Side-chain swaps in a nanobody modelled against a bacterial DUF4177 domain-containing protein

The starting design was a nanobody (VHH) of 123 residues that had no well-defined position on its target, a bacterial DUF4177 domain-containing protein. Binding was never measured, and every structure and effect described here was predicted by computation.

Target sequence: MIAWQYAYLFVVVRGGDHLVASIDGVVLDLARDQRTPSDVLNQLGADGWELVTAVPTAPMTIVRDPATNHEVPESFWVFYLKRPRLPVVTYAST

Starting design: EVQLLESGGGEVQPGGSLRLSCAASGFLFSLLAMSWYRQAPGKQREWVSIINYDGSTNYAESVKGRFTISRDNAKNTLYLQMSSLRAEDTAVYYCARISDGNSTSPDAEPDYWGQGTLVTVKP

Here is the predicted structure of the unmutated complex.
């Protein structure tokens, strides 16, 4: 029977921009860490993670973009991922 | 659940070398900055080194040139290679996960700590 481990990302969609706002509960400073969901998902895929689903966490809102002073849509999403739980490897890896 | 398990501490002569390891589990290790701290008896815990998700590093001035931080993302393991050890390096060394995206700064705040591993450099 395959056992699964799970993780999640929070993703902010604001106007046309898609940014990862947190990685498995670690909140990112978006001024210094501007990785996109595809950047993070490709890195996770290389580590054996599979995207399960992406769901909105609240209704979309309208916010004012400070760069353009225009109103843009903003939404928040959770991406859920899974990976097979690794078997216990005790003596074979020494 | 997040776990950080340090190992590799012990007694060593001045000028000697040790390699510390930190086995990480319960979070997306390869995507986050990781750091080493140390605490000598009776002193405040102090920052030693940090490594970002992209492999970039920074070091406290007191250890620069003698310590090397590294990570193995396939093994979810953080390392600290210590060389040219001195008596003032005697401390409990802690592995820490960084809580924000400002990941090469000594001001980055850890949100999770290991239990520590003791390094003793004999006088």
């Amino acid at each position: 029977m395959i056992a699964w481990q799970y993780a999640y990302l929070f993703v902010v969609v604001r106007g046309g921009d898609h940014l990862v706002a947190s990685i498995d509960g670690v909140v990112l400073d978006l001024a210094r860490d501007q990785r996109t969901p595809s950047d993070v998902l490709n890195q996770l895929g290389a580590d054996g993670w599979e995207l399960v689903t992406a769901v909105p966490t609240a209704p979309m809102t309208i916010v004012r973009d400070p760069a353009t002073n225009h109103e843009v849509p903003e939404s928040f999403w959770v991406f859920y991922l899974k990976r097979p739980r690794l078997p216990v490897v005790t003596y074979a890896s020494t | 659940e997040v776990q950080l398990l340090e190992s590799g501490g012990g007694e060593v002569q001045p000028g000697g070398s040790l390699r510390l390891s930190c086995a990480a589990s319960g979070f997306l290790f390869s995507l986050l900055a990781m750091s080493w701290y140390r605490q000598a008896p009776g002193k405040q815990r102090e920052w030693v080194s940090i490594i970002n998700y992209d492999g970039s590093t920074n070091y406290a001035e007191s250890v620069k040139g003698r310590f090397t931080i590294s990570r193995d993302n396939a093994k979810n393991t953080l390392y600290l290679q210590m060389s040219s050890l001195r008596a003032e390096d005697t401390a409990v060394y802690y592995c820490a996960r960084i809580s924000d995206g400002n990941s090469t700064s000594p001001d980055a705040e850890p949100d999770y700590w290991g239990q520590g591993t003791l390094v003793t450099v004999k006088p």

Residues are numbered sequentially along each chain rather than by an antibody scheme, and CDR1, CDR2 and CDR3 denote the binder's three recognition loops. Each variant was made from the incumbent, meaning the best design up to that point, and was compared with it.

(1) S30H, in CDR1, left predicted binding about the same. The swap replaced a small hydroxyl side chain with an imidazole ring, but the binder had no dependable placement with either, so there were no contacts to compare. The starting design remained the incumbent.

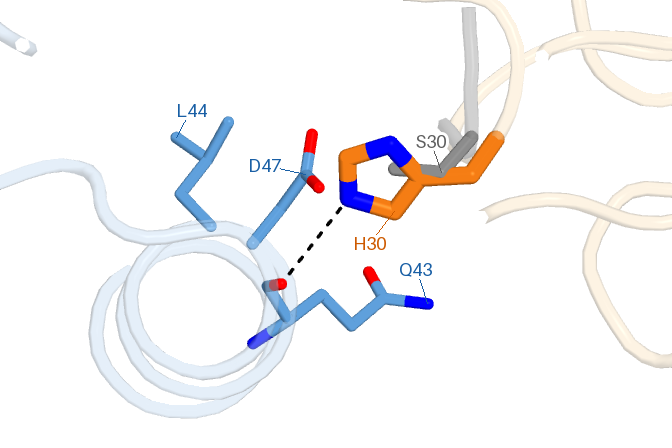
Close-up of S30H near target Gln43, Leu44 and Asp47, with the old side chain in gray, the new one in orange and the target's residues in blue. Dashes in these pictures mark polar contacts in a single prediction; the text follows the consensus of the predictions, so the two can differ.

(2) L28I/G101N was predicted to impair binding. The first swap moved the branch of a CDR1 side chain closer to the backbone, and the second put a polar amide in place of a flexible CDR3 glycine. Neither design settled on the target, so contacts could not explain the loss or assign it to one swap. Both were dropped.

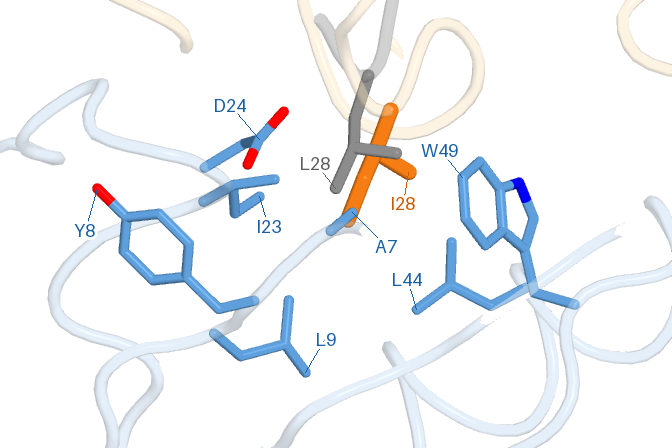
L28I with target residues including Ile23, Asp24, Leu44 and Trp49.

(3) S56G made no appreciable difference to predicted binding. Removing the serine side chain should have given CDR2 more backbone freedom, but the binder's position stayed as uncertain as before, and the serine was retained.

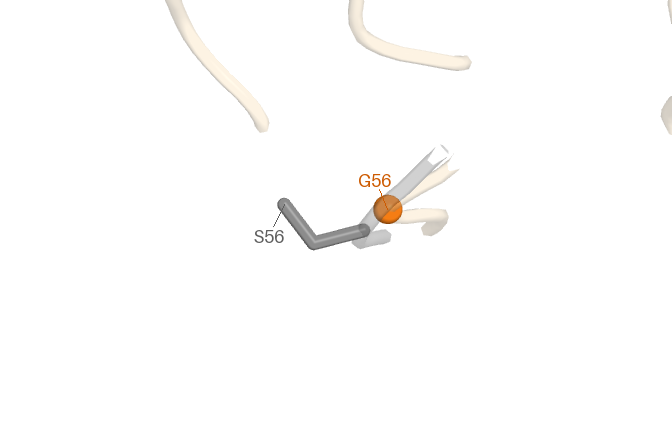
S56G, with no target residue near enough to be drawn.

(4) G101R/A108W brought a large predicted gain. With these two CDR3 swaps, the previously unplaced binder took up a definite position. Its Trp108 formed a hydrogen bond to target Asp29 and lay against target Arg32, a setting that suits an indole, which offers both an NH donor and a broad flat face. Binder Arg101 made no consistent contact, although replacing a glycine could have restricted the loop's shape. Neither swap was tested alone, so the credit belonged to the pair, and the variant became the incumbent.

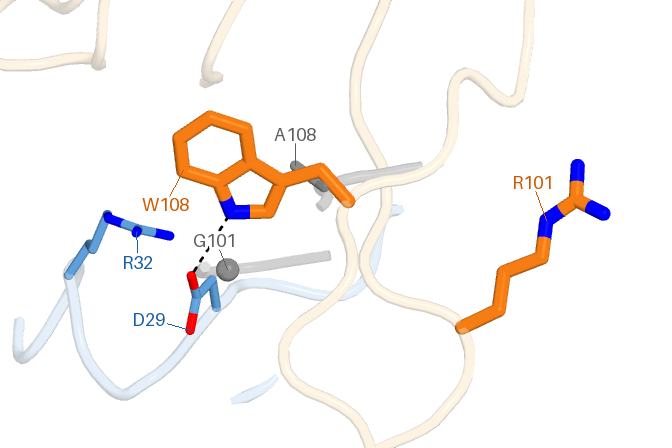
G101R/A108W beside target Asp29 and Arg32, with the earlier binder overlaid on the variant's pose.

(5) With L28F, the design was predicted to bind far worse. In the incumbent, Leu28 of CDR1 nestled among target Ile23, Asp24, Leu44 and Trp49, a mostly hydrophobic patch. With phenylalanine there, the binder could no longer be placed reliably. Since both side chains are nonpolar, the likely fault was the size and rigidity of the ring, and leucine was kept.

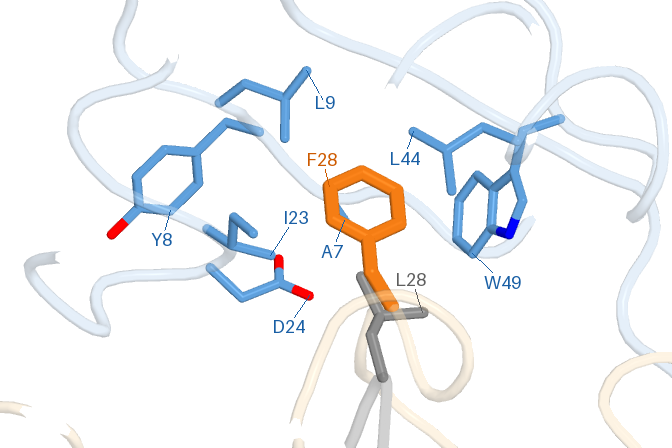
L28F among target residues including Ile23, Asp24, Leu44 and Trp49.

(6) R97F/S99F was expected to hurt binding severely. In CDR3, Arg97 had rested on target Val26, while Ser99 had made a hydrogen bond to the backbone of target Val27. The variant lost its defined position and was discarded. Phenylalanine has no hydroxyl to offer a backbone group, and the rings may also have crowded this target loop, but the two effects could not be separated.

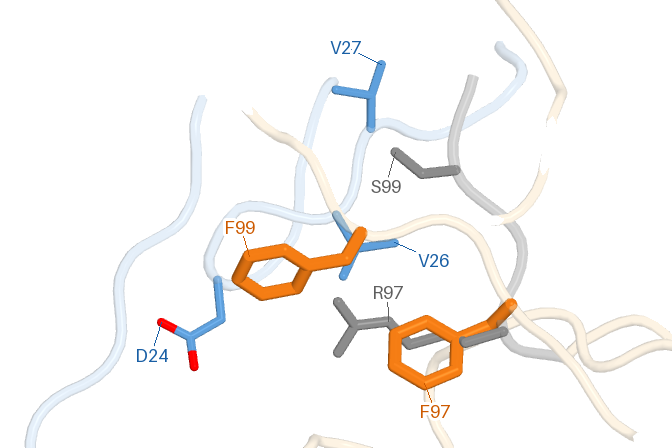
R97F/S99F near target Asp24, Val26 and Val27, with the variant overlaid on the earlier design's pose.

(7) A large predicted loss followed Y53K/D111S. Tyr53 of CDR2 had lain against target Asp33 and Arg35, whereas Asp111 of CDR3 had only grazed target Val26. No dependable arrangement survived the swaps. Lysine removed an aromatic surface and may have been repelled by target Arg35, although the aspartate could also have mattered to the shape of CDR3. The incumbent stood.

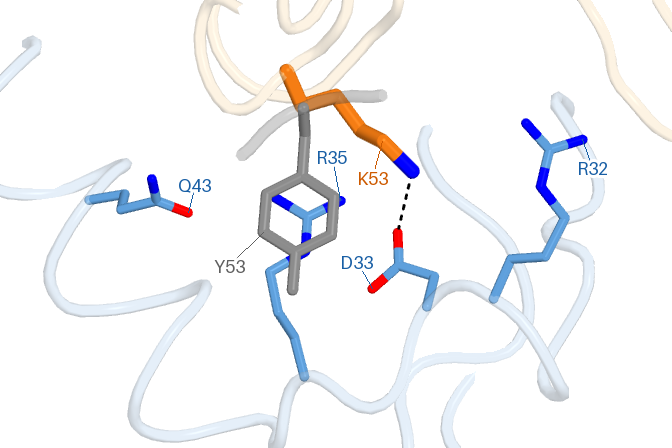
Y53K with target Arg32, Asp33, Arg35 and Gln43.

(8) I98T was predicted to impair binding greatly. Ile98 of CDR3 had made only glancing contact with target Val26, yet the smaller, more polar threonine left the binder without a settled position. So slight a contact did not explain the result. The isoleucine, which was retained, may instead have supported the loop and held binder Arg97 and Ser99 toward the target.

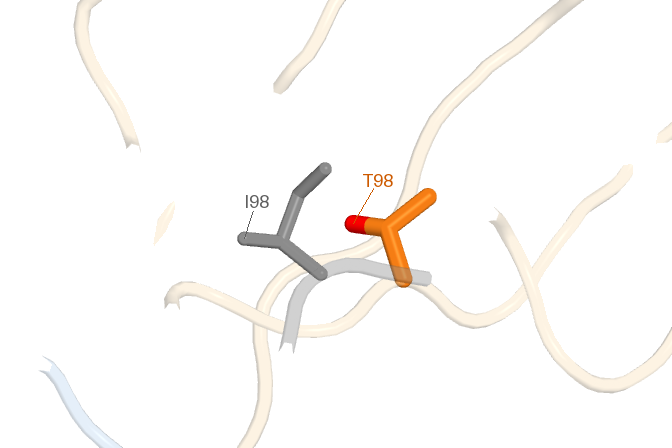
I98T, with no target residue within drawing range.

(9) The L31N/S99D variant was predicted to bind much worse. Leu31 of CDR1 had fitted against target Ile23, Gln43 and Leu44, with its backbone hydrogen-bonded to target Arg35, and binder Ser99 had engaged the backbone of target Val27. After the swaps, the placement became uncertain. An amide on a largely nonpolar patch and a carboxylate beside the target backbone were both plausible causes, and neither was carried forward.

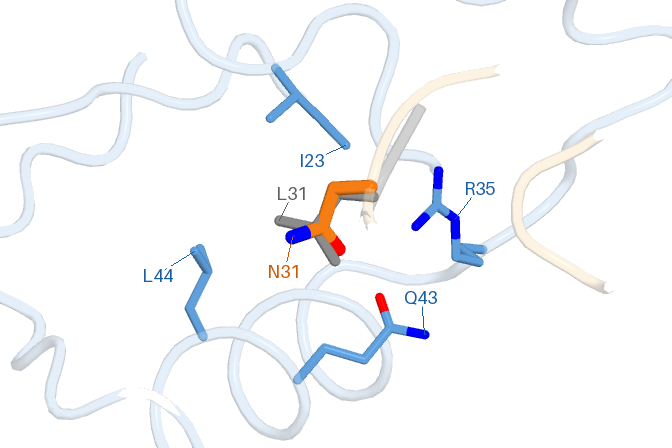
L31N near target Ile23, Arg35, Gln43 and Leu44, with the variant superimposed on the earlier design's pose.

(10) L28Y produced a large predicted loss and was rejected. The fit of binder Leu28 against target Ile23, Asp24, Leu44 and Trp49 again gave way to an unresolved complex. Because phenylalanine had done the same without a hydroxyl group, the simplest inference was that this site accommodated a leucine more readily than an aromatic ring.

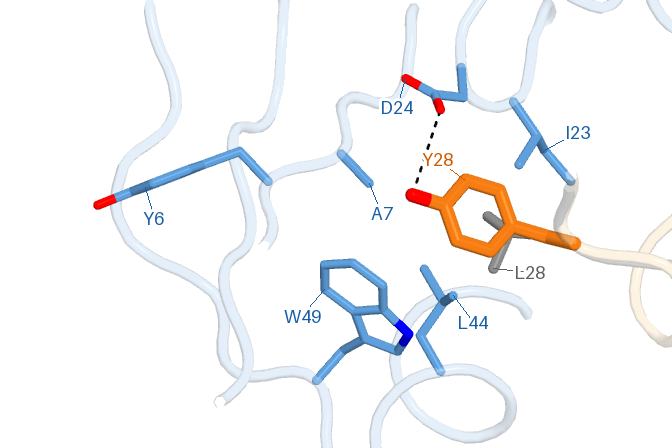
L28Y with target Tyr6, Ala7, Ile23, Asp24, Leu44 and Trp49.

(11) L32F was expected to hurt binding badly. Leu32 of CDR1 had sat against target Ile23 and Val26, aliphatic side chains well matched to its own, and the phenylalanine variant could not be positioned with any certainty. As at binder position 28, shape appeared to count for more than added hydrophobic area. The leucine stayed.

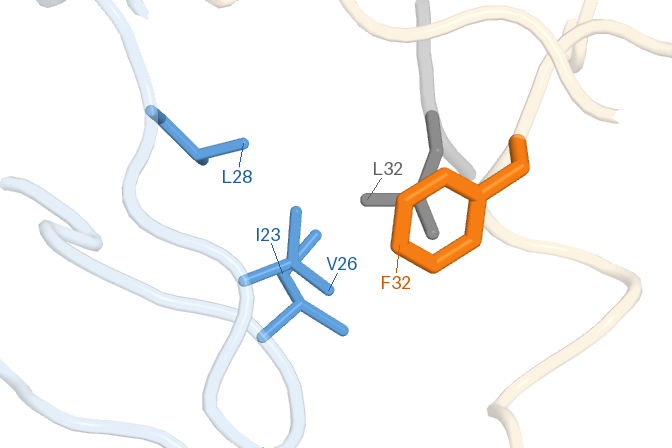
L32F beside target Ile23, Val26 and Leu28.

(12) S99Y/D100M was predicted to bind worse. In CDR3, Tyr99 leaned on target Val27 but lacked the serine's hydrogen bond to that residue's backbone. Binder Met100 kept the main-chain hydrogen bond to target Val27 and the contact with Asp29, added contact with target Leu28, and removed a negative charge from beside Asp29. Those changes looked favorable, which pointed to the tyrosine as the cost without proving it. The pair was set aside.

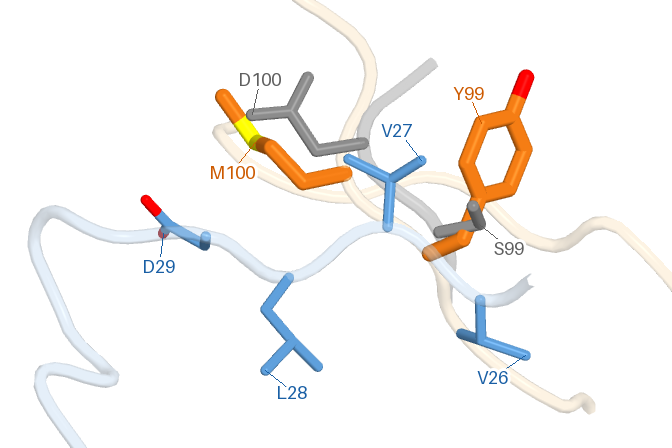
S99Y/D100M along target Val26, Val27, Leu28 and Asp29.

(13) D100F was predicted to improve binding. Binder Asp100 had pressed against target Asp29, bringing like charges together. Phe100 preserved the main-chain hydrogen bond to target Val27 and spread across target Val27, Leu28 and Asp29, while binder Asn102 gained a hydrogen bond to the backbone of target Leu28. Relief of repulsion and broader packing probably both contributed. This variant became the incumbent.

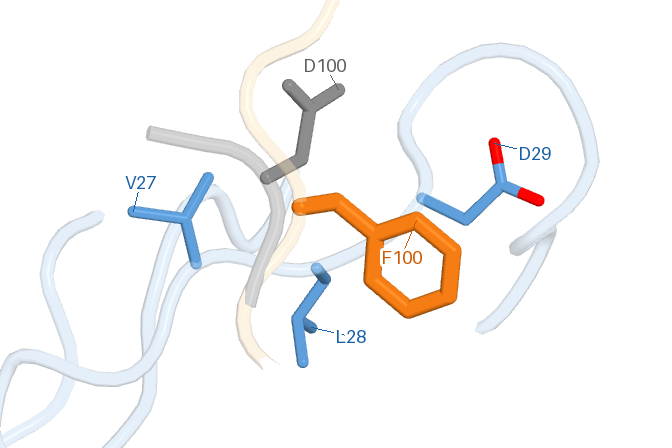
D100F with target Val27, Leu28 and Asp29.

(14) N52D gave a predicted gain. Asn52 of CDR2 had scarcely reached target Arg32, whereas the similarly sized but charged Asp52 formed a salt bridge with it, and binder Asp54 now did so too. The new carboxylate also lay near target Asp29, but attraction to the arginine apparently outweighed that repulsion. The swap joined G101R/A108W and D100F in the incumbent.

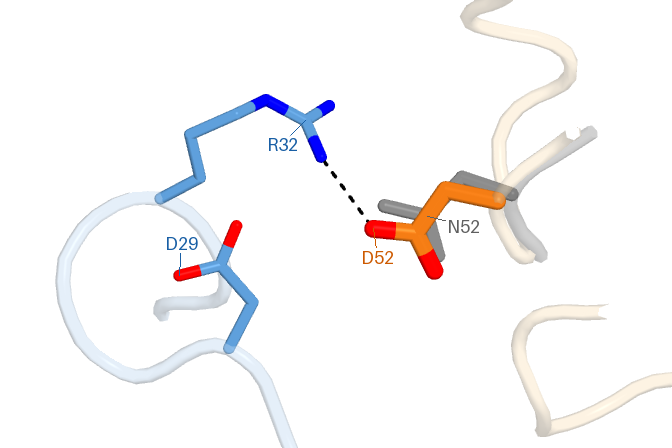
N52D with target Asp29 and Arg32.

(15) I98L/S105G was predicted to impair binding. In CDR3, Ile98 had brushed target Val26 and Val27, Leu98 brushed only Val26, and position 105 had no lasting contact in either form. Farther away, binder Ser30 lost a hydrogen bond to target Gln43, and binder Asp52 lost both its salt bridge to target Arg32 and its proximity to Asp29. A change in CDR3 shape may thus have spread to the other loops. Neither swap was kept.

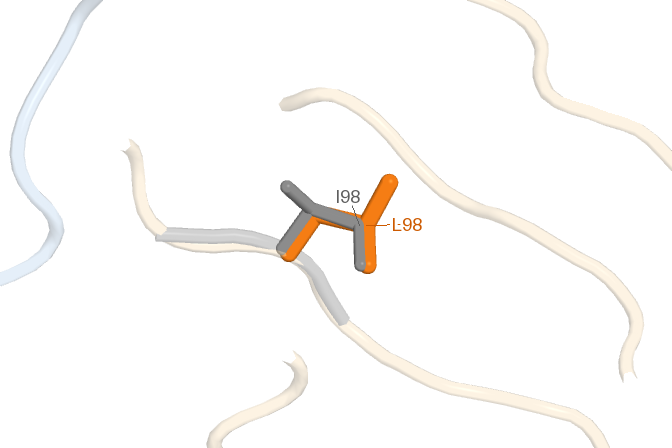
I98L, with no target residue close enough to appear.

(16) For L32Y/D52S, the predicted loss was large. Binder Leu32 had contacted target Ile23 and Val26, and binder Asp52 had paired with target Arg32, but the variant had no clear position. A ring at binder position 32 had already been poorly tolerated, and serine could not form a salt bridge, so either swap might have contributed. The incumbent was unchanged.

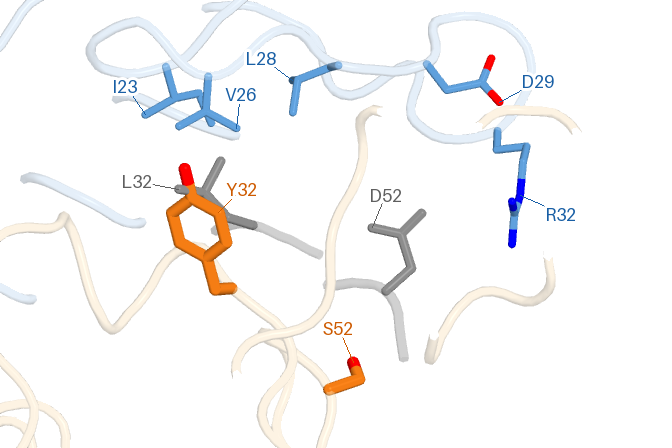
L32Y/D52S with target Ile23, Val26, Leu28, Asp29 and Arg32.

(17) S56E was predicted to be roughly neutral for binding. Ser56 of CDR2 had made a hydrogen bond to target Arg32, and the glutamate lay against that arginine without forming a salt bridge. With binder Asp52 and Asp54 already addressing the charge, another acid may have had little to add. The incumbent kept its serine.

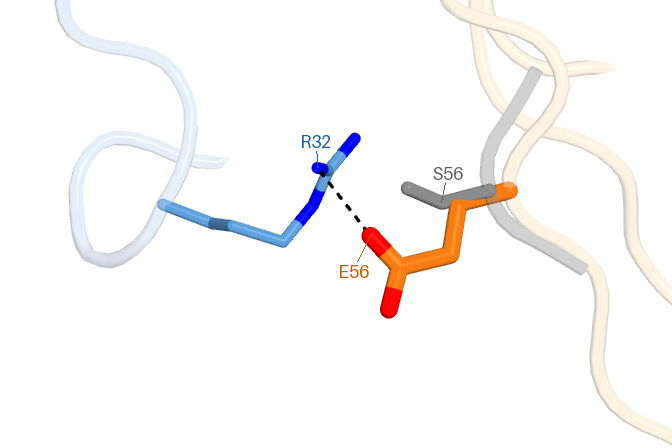
S56E beside target Arg32.

(18) L32F/F100D was predicted to bind far worse. Binder Phe32 still met target Ile23 and Val26, but Asp100 lost the packing and main-chain hydrogen bond of Phe100 and sat near the like charge of target Asp29. The binder shifted, so that its Leu28 reached target Ala7 and its Ser30 bonded to target Asp47 while merely touching Gln43. Binder Asp52 parted from target Arg32 and Asp29. Ring bulk and repulsion could both have driven the shift, and the variant was discarded.

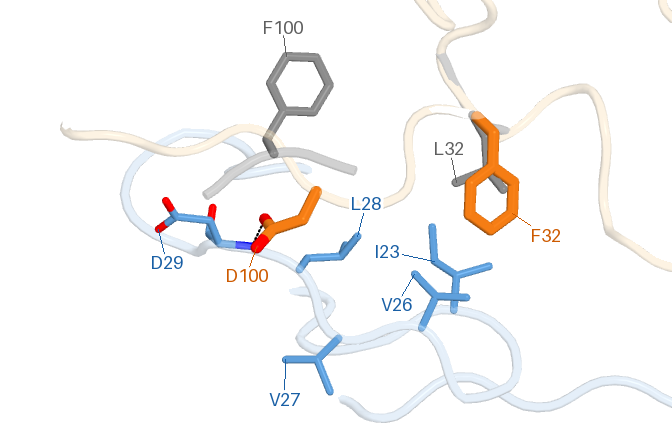
L32F/F100D near target Ile23, Val26, Val27, Leu28 and Asp29, with the earlier binder overlaid on the variant's pose.

(19) F100D alone was expected to hurt binding greatly. Binder Asp100 kept the main-chain hydrogen bond to target Val27 and still touched Val27 and Asp29, but it lost target Leu28 and restored the charge conflict with Asp29. Binder Ser30 lost its bond to target Gln43, binder Asp54 lost its salt bridge to target Arg32, and binder Asp52 now lay near target Asp33 instead of Asp29. The phenylalanine, which was retained, therefore seemed to steady contacts well beyond its own.

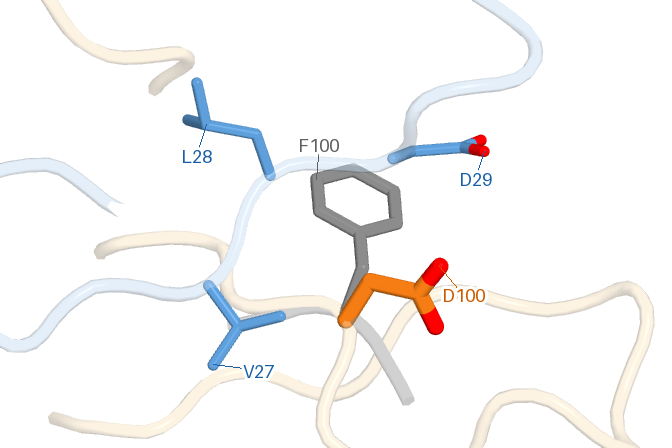
F100D with target Val27, Leu28 and Asp29.

The best design overall was variant 14, which carried N52D/D100F/G101R/A108W. It was predicted to bind far better than the starting design, and its interface was modelled with confidence.

Final design: EVQLLESGGGEVQPGGSLRLSCAASGFLFSLLAMSWYRQAPGKQREWVSIIDYDGSTNYAESVKGRFTISRDNAKNTLYLQMSSLRAEDTAVYYCARISFRNSTSPDWEPDYWGQGTLVTVKP

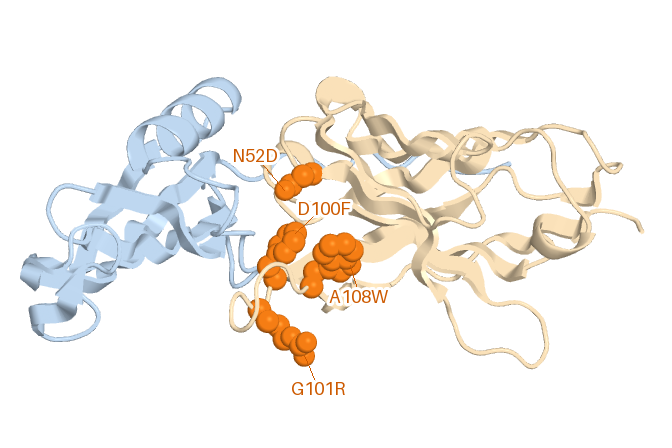
The whole final complex, with the target in pale blue, the binder in pale orange and the side chains that differ from the start as orange spheres.

Taken together, the predictions favored a distinct chemistry in each loop. In CDR1, they favored leucines at positions 28, 31 and 32 over the hydrophobic surface of target Ile23, Val26, Leu44 and Trp49, with binder Ser30 hydrogen-bonded to target Gln43. In CDR2, they favored acids at positions 52 and 54 around target Arg32, alongside Tyr53 against target Asp33 and Arg35. Binder position 56 accepted serine and glutamate about equally.

In CDR3, the favored arrangement followed the target loop from Val26 to Leu30. Binder Arg97 rested on Val26, the small polar Ser99 and Asn102 bonded to the target backbone, and Phe100 combined a main-chain hydrogen bond with broad nonpolar contact. Binder Ile98 mattered despite its slight contact. The Arg101 and Trp108 pair had first given the binder a defined position, although neither featured among the final contacts.

The predictions argued against aromatic rings at binder positions 28 and 32, threonine at 98, and an acid at 100 beside target Asp29. Replacing binder Leu31, Tyr53, Arg97 or Ser99 also looked unfavorable, although that evidence came only from paired swaps.